Swaps in an antibody Fv against a bacterial PilZ domain-containing protein

Target sequence: MLKKMWKHLERRRYKRRPVNLSAEIEVEVKKGDVSKKHLLPVRVINLSLQGCCFITNTVLINGKHLFLENIGSKEIEIQIHLPNNLIQIPAKVIWFDYMEEHKGFKVGLSFESMKDINLNFLKQYLSLKR

Starting Fv, with VH and VL each numbered sequentially: VH: EVQLQQSGPELVKPGASVKMSCKASGYTFTTYSMHWNKQSHGKSLEWIGYIFPNSGSAGYNHKFKGKATLTVDKSSSTAYMDVRTLTSEDSAVYYCGRATVDGILYWGQGTTLTVSS VL: DVLMTQTPLSLPVSLGDQASISCRSSQTLQDIFGESYLEWYLQKPGQSPKLLIYKGSNLASGVPDRFSGSGSGTDFTLKISRVEAEDLGVYYCFQKFQTPFTFGGGTKLEIK

Nothing here is measured: the structures are models, and every effect on binding is a prediction drawn from the modelled interface.

Step 1. VH V101G removes the side chain of Val101, a CDR-H3 residue that packs against the target's Glu24 and His81 and hydrogen-bonds to His81 through its backbone. The variant scores far below the starting design, which remains the reference. The model cannot place it reliably on the target. Glycine probably leaves a gap and makes the loop more flexible.

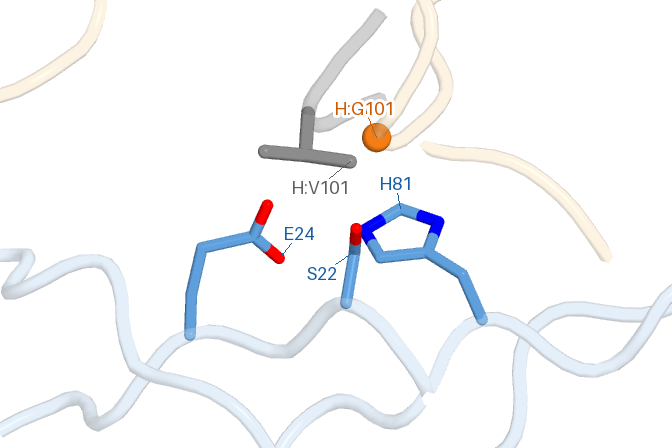
VH V101G beside target Ser22, Glu24 and His81, with the old side chain gray, the new one orange and target residues blue. Only one of the repeated predictions is pictured each time, with dashes for its possible hydrogen bonds; the text counts only contacts that most of the models share.

Step 2. VH T31I/V101H is combined with VL I32S. VH Thr31 only grazes target Leu86, Ile117 and Phe121, VH Val101 lies against Glu24 and His81, and VL Ile32 rests on Ile55 and Asn57. The set is predicted to be strongly deleterious and is dropped. Its binding mode is uncertain. Making two nonpolar contact residues polar may be the cost, but the swaps cannot be judged separately.

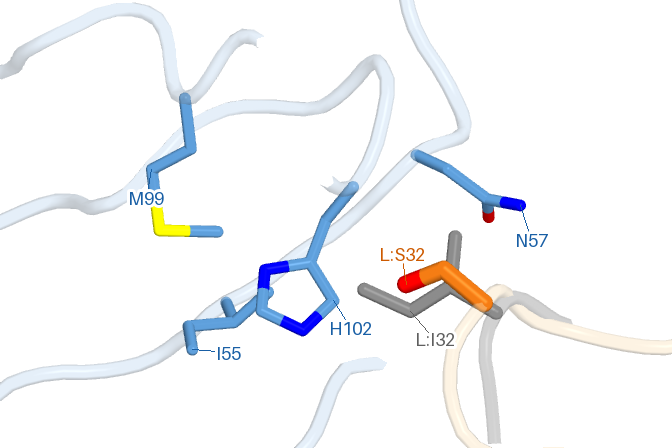
VL I32S with target Ile55, Asn57, Met99 and His102.

Step 3. VH V101Y puts a large aromatic ring where valine meets target Glu24 and His81. This is a much poorer predicted binder than the reference, with no dependable placement. Since glycine also does badly, the site seems to need some bulk, though less than a tyrosine ring.

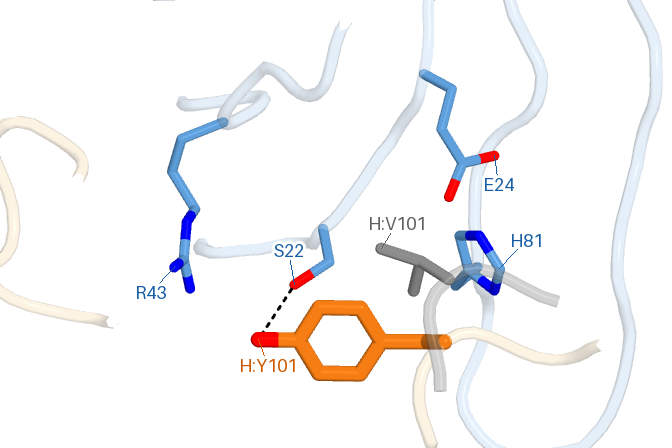
VH V101Y with target Ser22, Glu24, Arg43 and His81.

Step 4. VH S33Q lengthens Ser33 in CDR-H1, which makes no consistent contact with the target. The variant scores above the starting design and becomes the reference. Gln33 hydrogen-bonds to target Glu24 and Gln79, and VL Lys96 gains a salt bridge to Glu24. The longer amide side chain likely reaches polar partners that serine is too short to use.

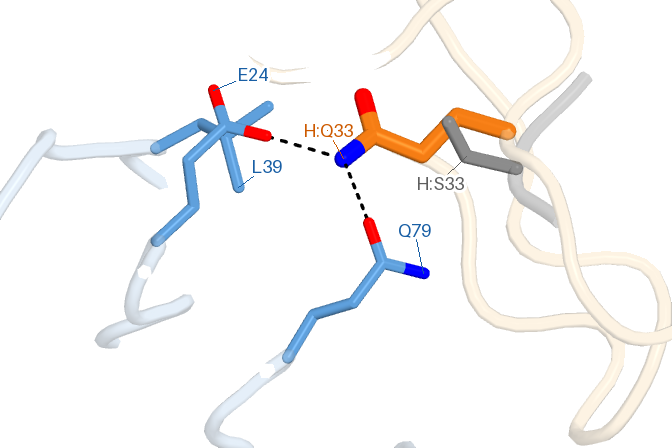
VH S33Q with target Glu24, Leu39 and Gln79.

Step 5. VH T100Y comes with VL E35Q/K96N. VH Thr100 brushes target Glu24, His81 and Leu86, while VL Glu35 and Lys96 form salt bridges with Arg43 and Glu24, respectively. Together the swaps are predicted to be very harmful, and the reference stands. No convincing complex emerges. Neutralizing both charges is a plausible cause, as is crowding by the tyrosine.

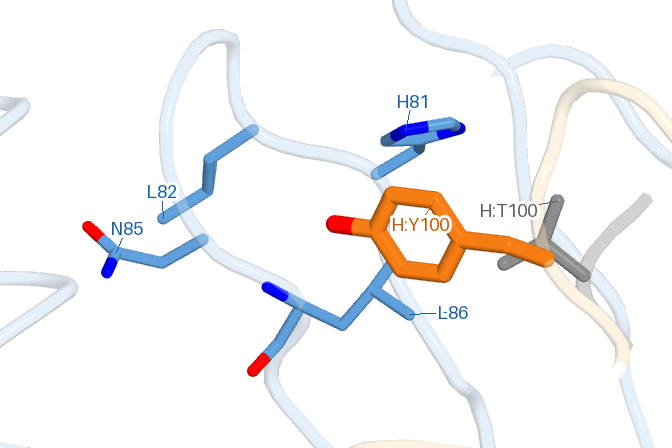
VH T100Y overlaid on the reference pose, with target His81, Leu82, Asn85 and Leu86.

Step 6. VH Y50N replaces Tyr50 in CDR-H2, which hydrogen-bonds to target Glu26 and packs against both Glu26 and Leu39. The result scores far below the reference, and the model is unsure where it sits. Asparagine can donate hydrogen bonds, but it probably lacks the reach and the broad packing face of tyrosine.

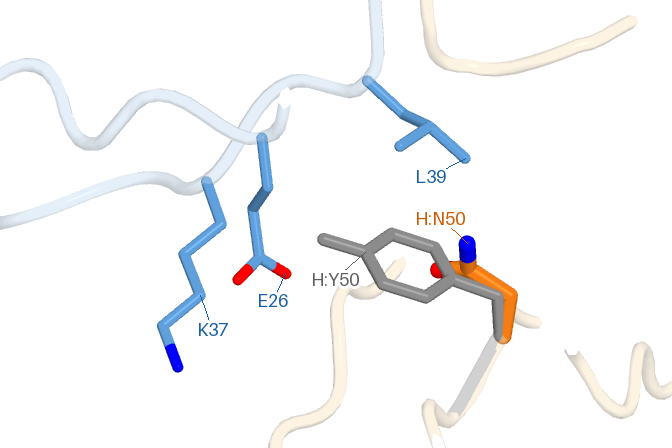
VH Y50N overlaid on the reference pose, with target Glu26, Lys37 and Leu39.

Step 7. VH Y32H/V101P is paired with VL Y37D. In the reference, VH Tyr32 lies on target Leu86, VH Val101 on Glu24 and VL Tyr37 on Pro41. The combination is a far poorer predicted binder and is set aside. With no trustworthy structure, the cause is open. Proline could distort CDR-H3, and aspartate would bring a charge to a nonpolar contact.

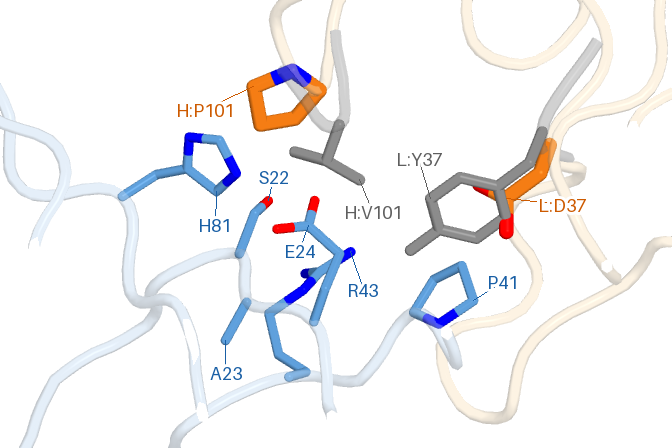
VH V101P and VL Y37D with target Ser22, Glu24, Pro41, Arg43 and His81.

Step 8. VH T100N accompanies VL Y37W/F101I. VH Thr100 has only glancing contact with target Glu24, His81 and Leu86, whereas VL Tyr37 packs on Pro41 and VL Phe101 on Leu39. The predicted effect is severely deleterious, so the reference is unchanged. The variant has no well-defined position on the target. Both VL sites stay hydrophobic, which hints that shape matters, although the VH swap could be responsible.

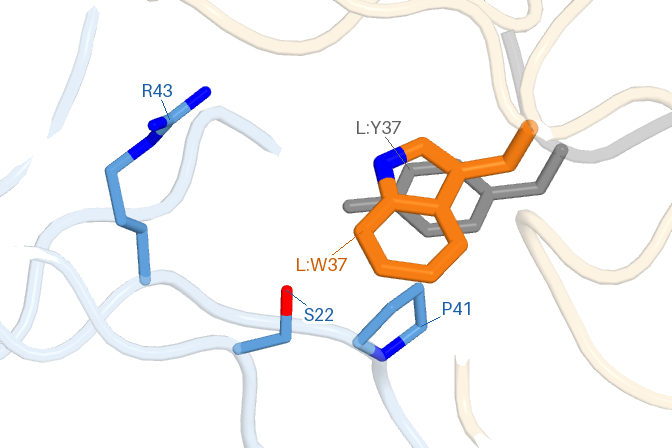
VL Y37W with target Ser22, Pro41 and Arg43.

Step 9. VH F52L/V101I is joined by VL F33L. VH Phe52 covers target Glu26, Leu39 and Gln88, VH Val101 touches Glu24, and VL Phe33 lies against Arg43 and Ile55. The trio is a better predicted binder and is carried forward as the reference. VH Ile101 now packs against Ser22, Glu24, Pro41 and His81, and its backbone hydrogen-bonds to Glu24. VH Leu52 keeps only the Glu26 contact, while VL Leu33 retains those of the phenylalanine. Elsewhere, the VH Thr31 backbone gains a hydrogen bond to Gln88, and VH Asn54 stops packing on Lys115. Isoleucine may fill its site better than valine without the bulk of tyrosine, but no variant isolates its share of the gain.

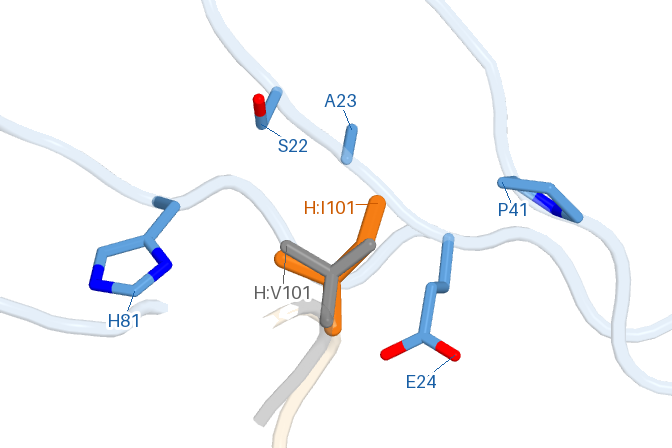
VH V101I with target Ser22, Ala23, Glu24, Pro41 and His81.

Step 10. VH Q33L puts a nonpolar side chain in place of Gln33, which hydrogen-bonds to target Glu24 and Gln79 and touches Leu39. The swap is predicted to be very harmful and is not kept. The modelled complex becomes unreliable. Lost hydrogen bonds seem only part of the reason, since the original serine manages without them. Leucine may also shield the Glu24 carboxylate from water while offering it no partner.

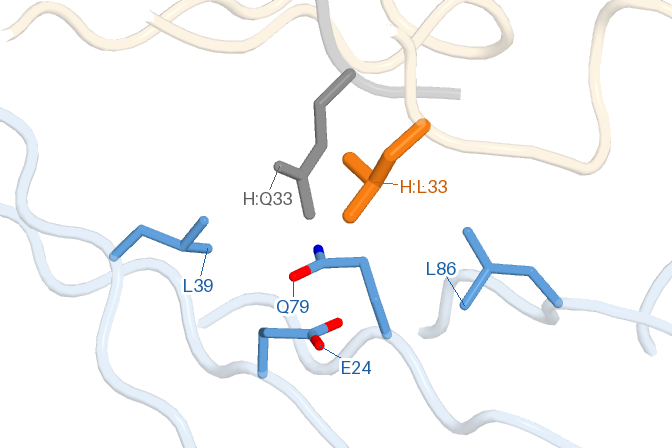
VH Q33L with target Glu24, Leu39, Gln79 and Leu86.

Step 11. VH Y50H offers a smaller ring in place of Tyr50, which still hydrogen-bonds to target Glu26 and packs on Glu26 and Leu39. This variant scores far below the reference and finds no clear placement. Taken with step 6, it suggests that a shorter polar side chain, even an aromatic one, cannot both reach Glu26 and cover Leu39.

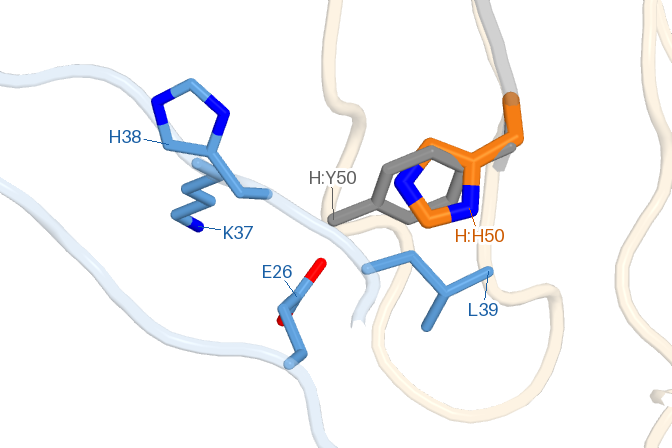
VH Y50H overlaid on the reference pose, with target Glu26, Lys37, His38 and Leu39.

Step 12. VH S57N enlarges Ser57, a CDR-H2 residue that hydrogen-bonds to target Glu26 and Lys37. The change gives a poorer predicted binder, so serine stays. Asn57 keeps those hydrogen bonds and adds packing against the same residues. The contacts therefore do not explain the decline.

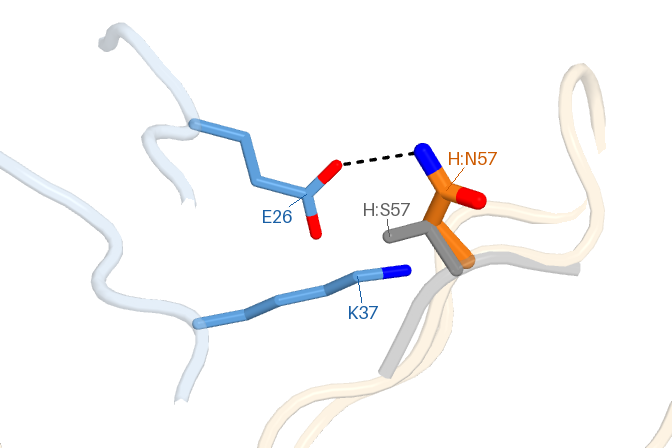
VH S57N with target Glu26 and Lys37.

Step 13. VL L33K introduces a positive charge where Leu33 of CDR-L1 packs against target Arg43 and Ile55. The swap is predicted to be strongly deleterious and is discarded. The model gives no credible complex. Phenylalanine and leucine are both accommodated here, so the likely trouble is a charge that repels Arg43 and suits Ile55 poorly.

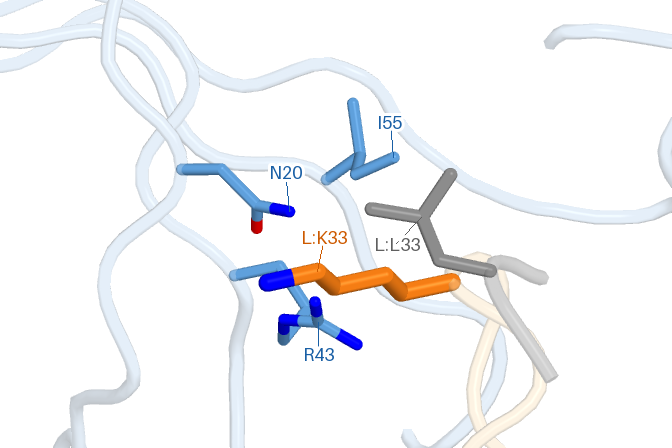
VL L33K overlaid on the reference pose, with target Asn20, Arg43 and Ile55.

Step 14. VL I32L moves the branch point of Ile32, a CDR-L1 residue that touches target Asn57 and His102 in the current reference. The swap is predicted to be helpful and is kept. Leu32 holds those contacts and also packs against Ile55 and Thr56. Because the two side chains are isomers, the gain probably comes from a better-fitting shape.

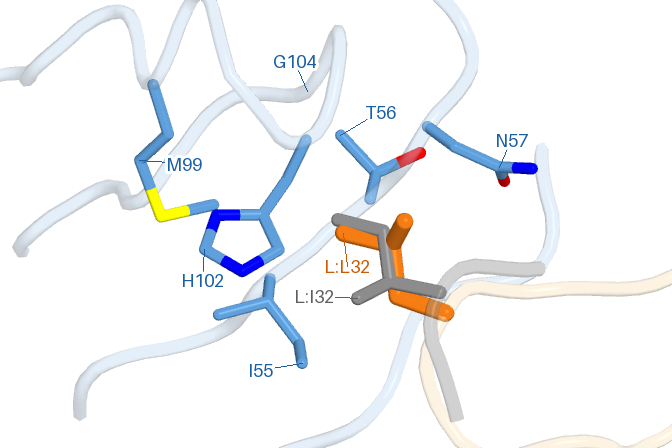
VL I32L with target Ile55, Thr56, Asn57, Met99, His102 and Gly104.

The best design overall carries VH S33Q/F52L/V101I and VL I32L/F33L. It is a far better predicted binder than the starting Fv, and its interface is modelled with confidence.

Final sequence: VH: EVQLQQSGPELVKPGASVKMSCKASGYTFTTYQMHWNKQSHGKSLEWIGYILPNSGSAGYNHKFKGKATLTVDKSSSTAYMDVRTLTSEDSAVYYCGRATIDGILYWGQGTTLTVSS VL: DVLMTQTPLSLPVSLGDQASISCRSSQTLQDLLGESYLEWYLQKPGQSPKLLIYKGSNLASGVPDRFSGSGSGTDFTLKISRVEAEDLGVYYCFQKFQTPFTFGGGTKLEIK

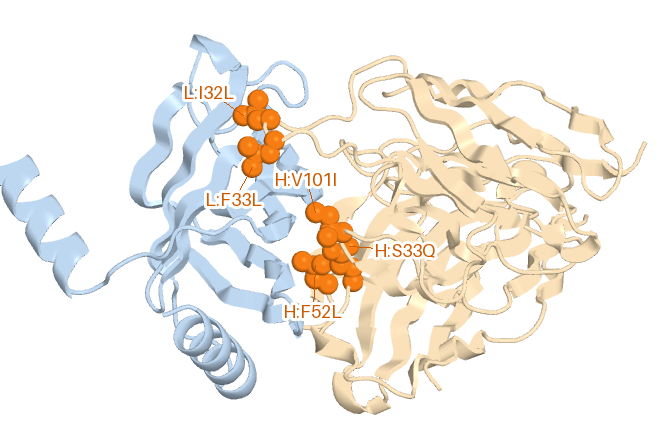
The whole final complex, with the target pale blue, the binder pale orange and side chains that differ from the start as orange spheres.

Against the target's acidic strand residues, the predictions favor neutral hydrogen-bonding side chains of the right length. These are glutamine at VH 33 for Glu24 and Gln79, tyrosine at VH 50 for Glu26 and the nearby Leu39, and serine at VH 57 for Glu26 and Lys37. They also favor medium-sized aliphatic residues for packing: a branched one at VH 101 between Ser22, Glu24, Pro41 and His81, leucine at VL 32 along Ile55 to Asn57, and a nonpolar one at VL 33 over Arg43 and Ile55.

The best model also retains the salt bridge from VL Asp31 to target Arg43, along with aromatic packing by VL Tyr37 and Phe97 on Pro41 and by VL Phe101 on Leu39, though none of these is tested alone. The predictions argue against glycine or a bulky ring at VH 101, leucine at VH 33, shorter polar substitutes for VH Tyr50, asparagine at VH 57, and a positive charge at VL 33 beside the target's Arg43.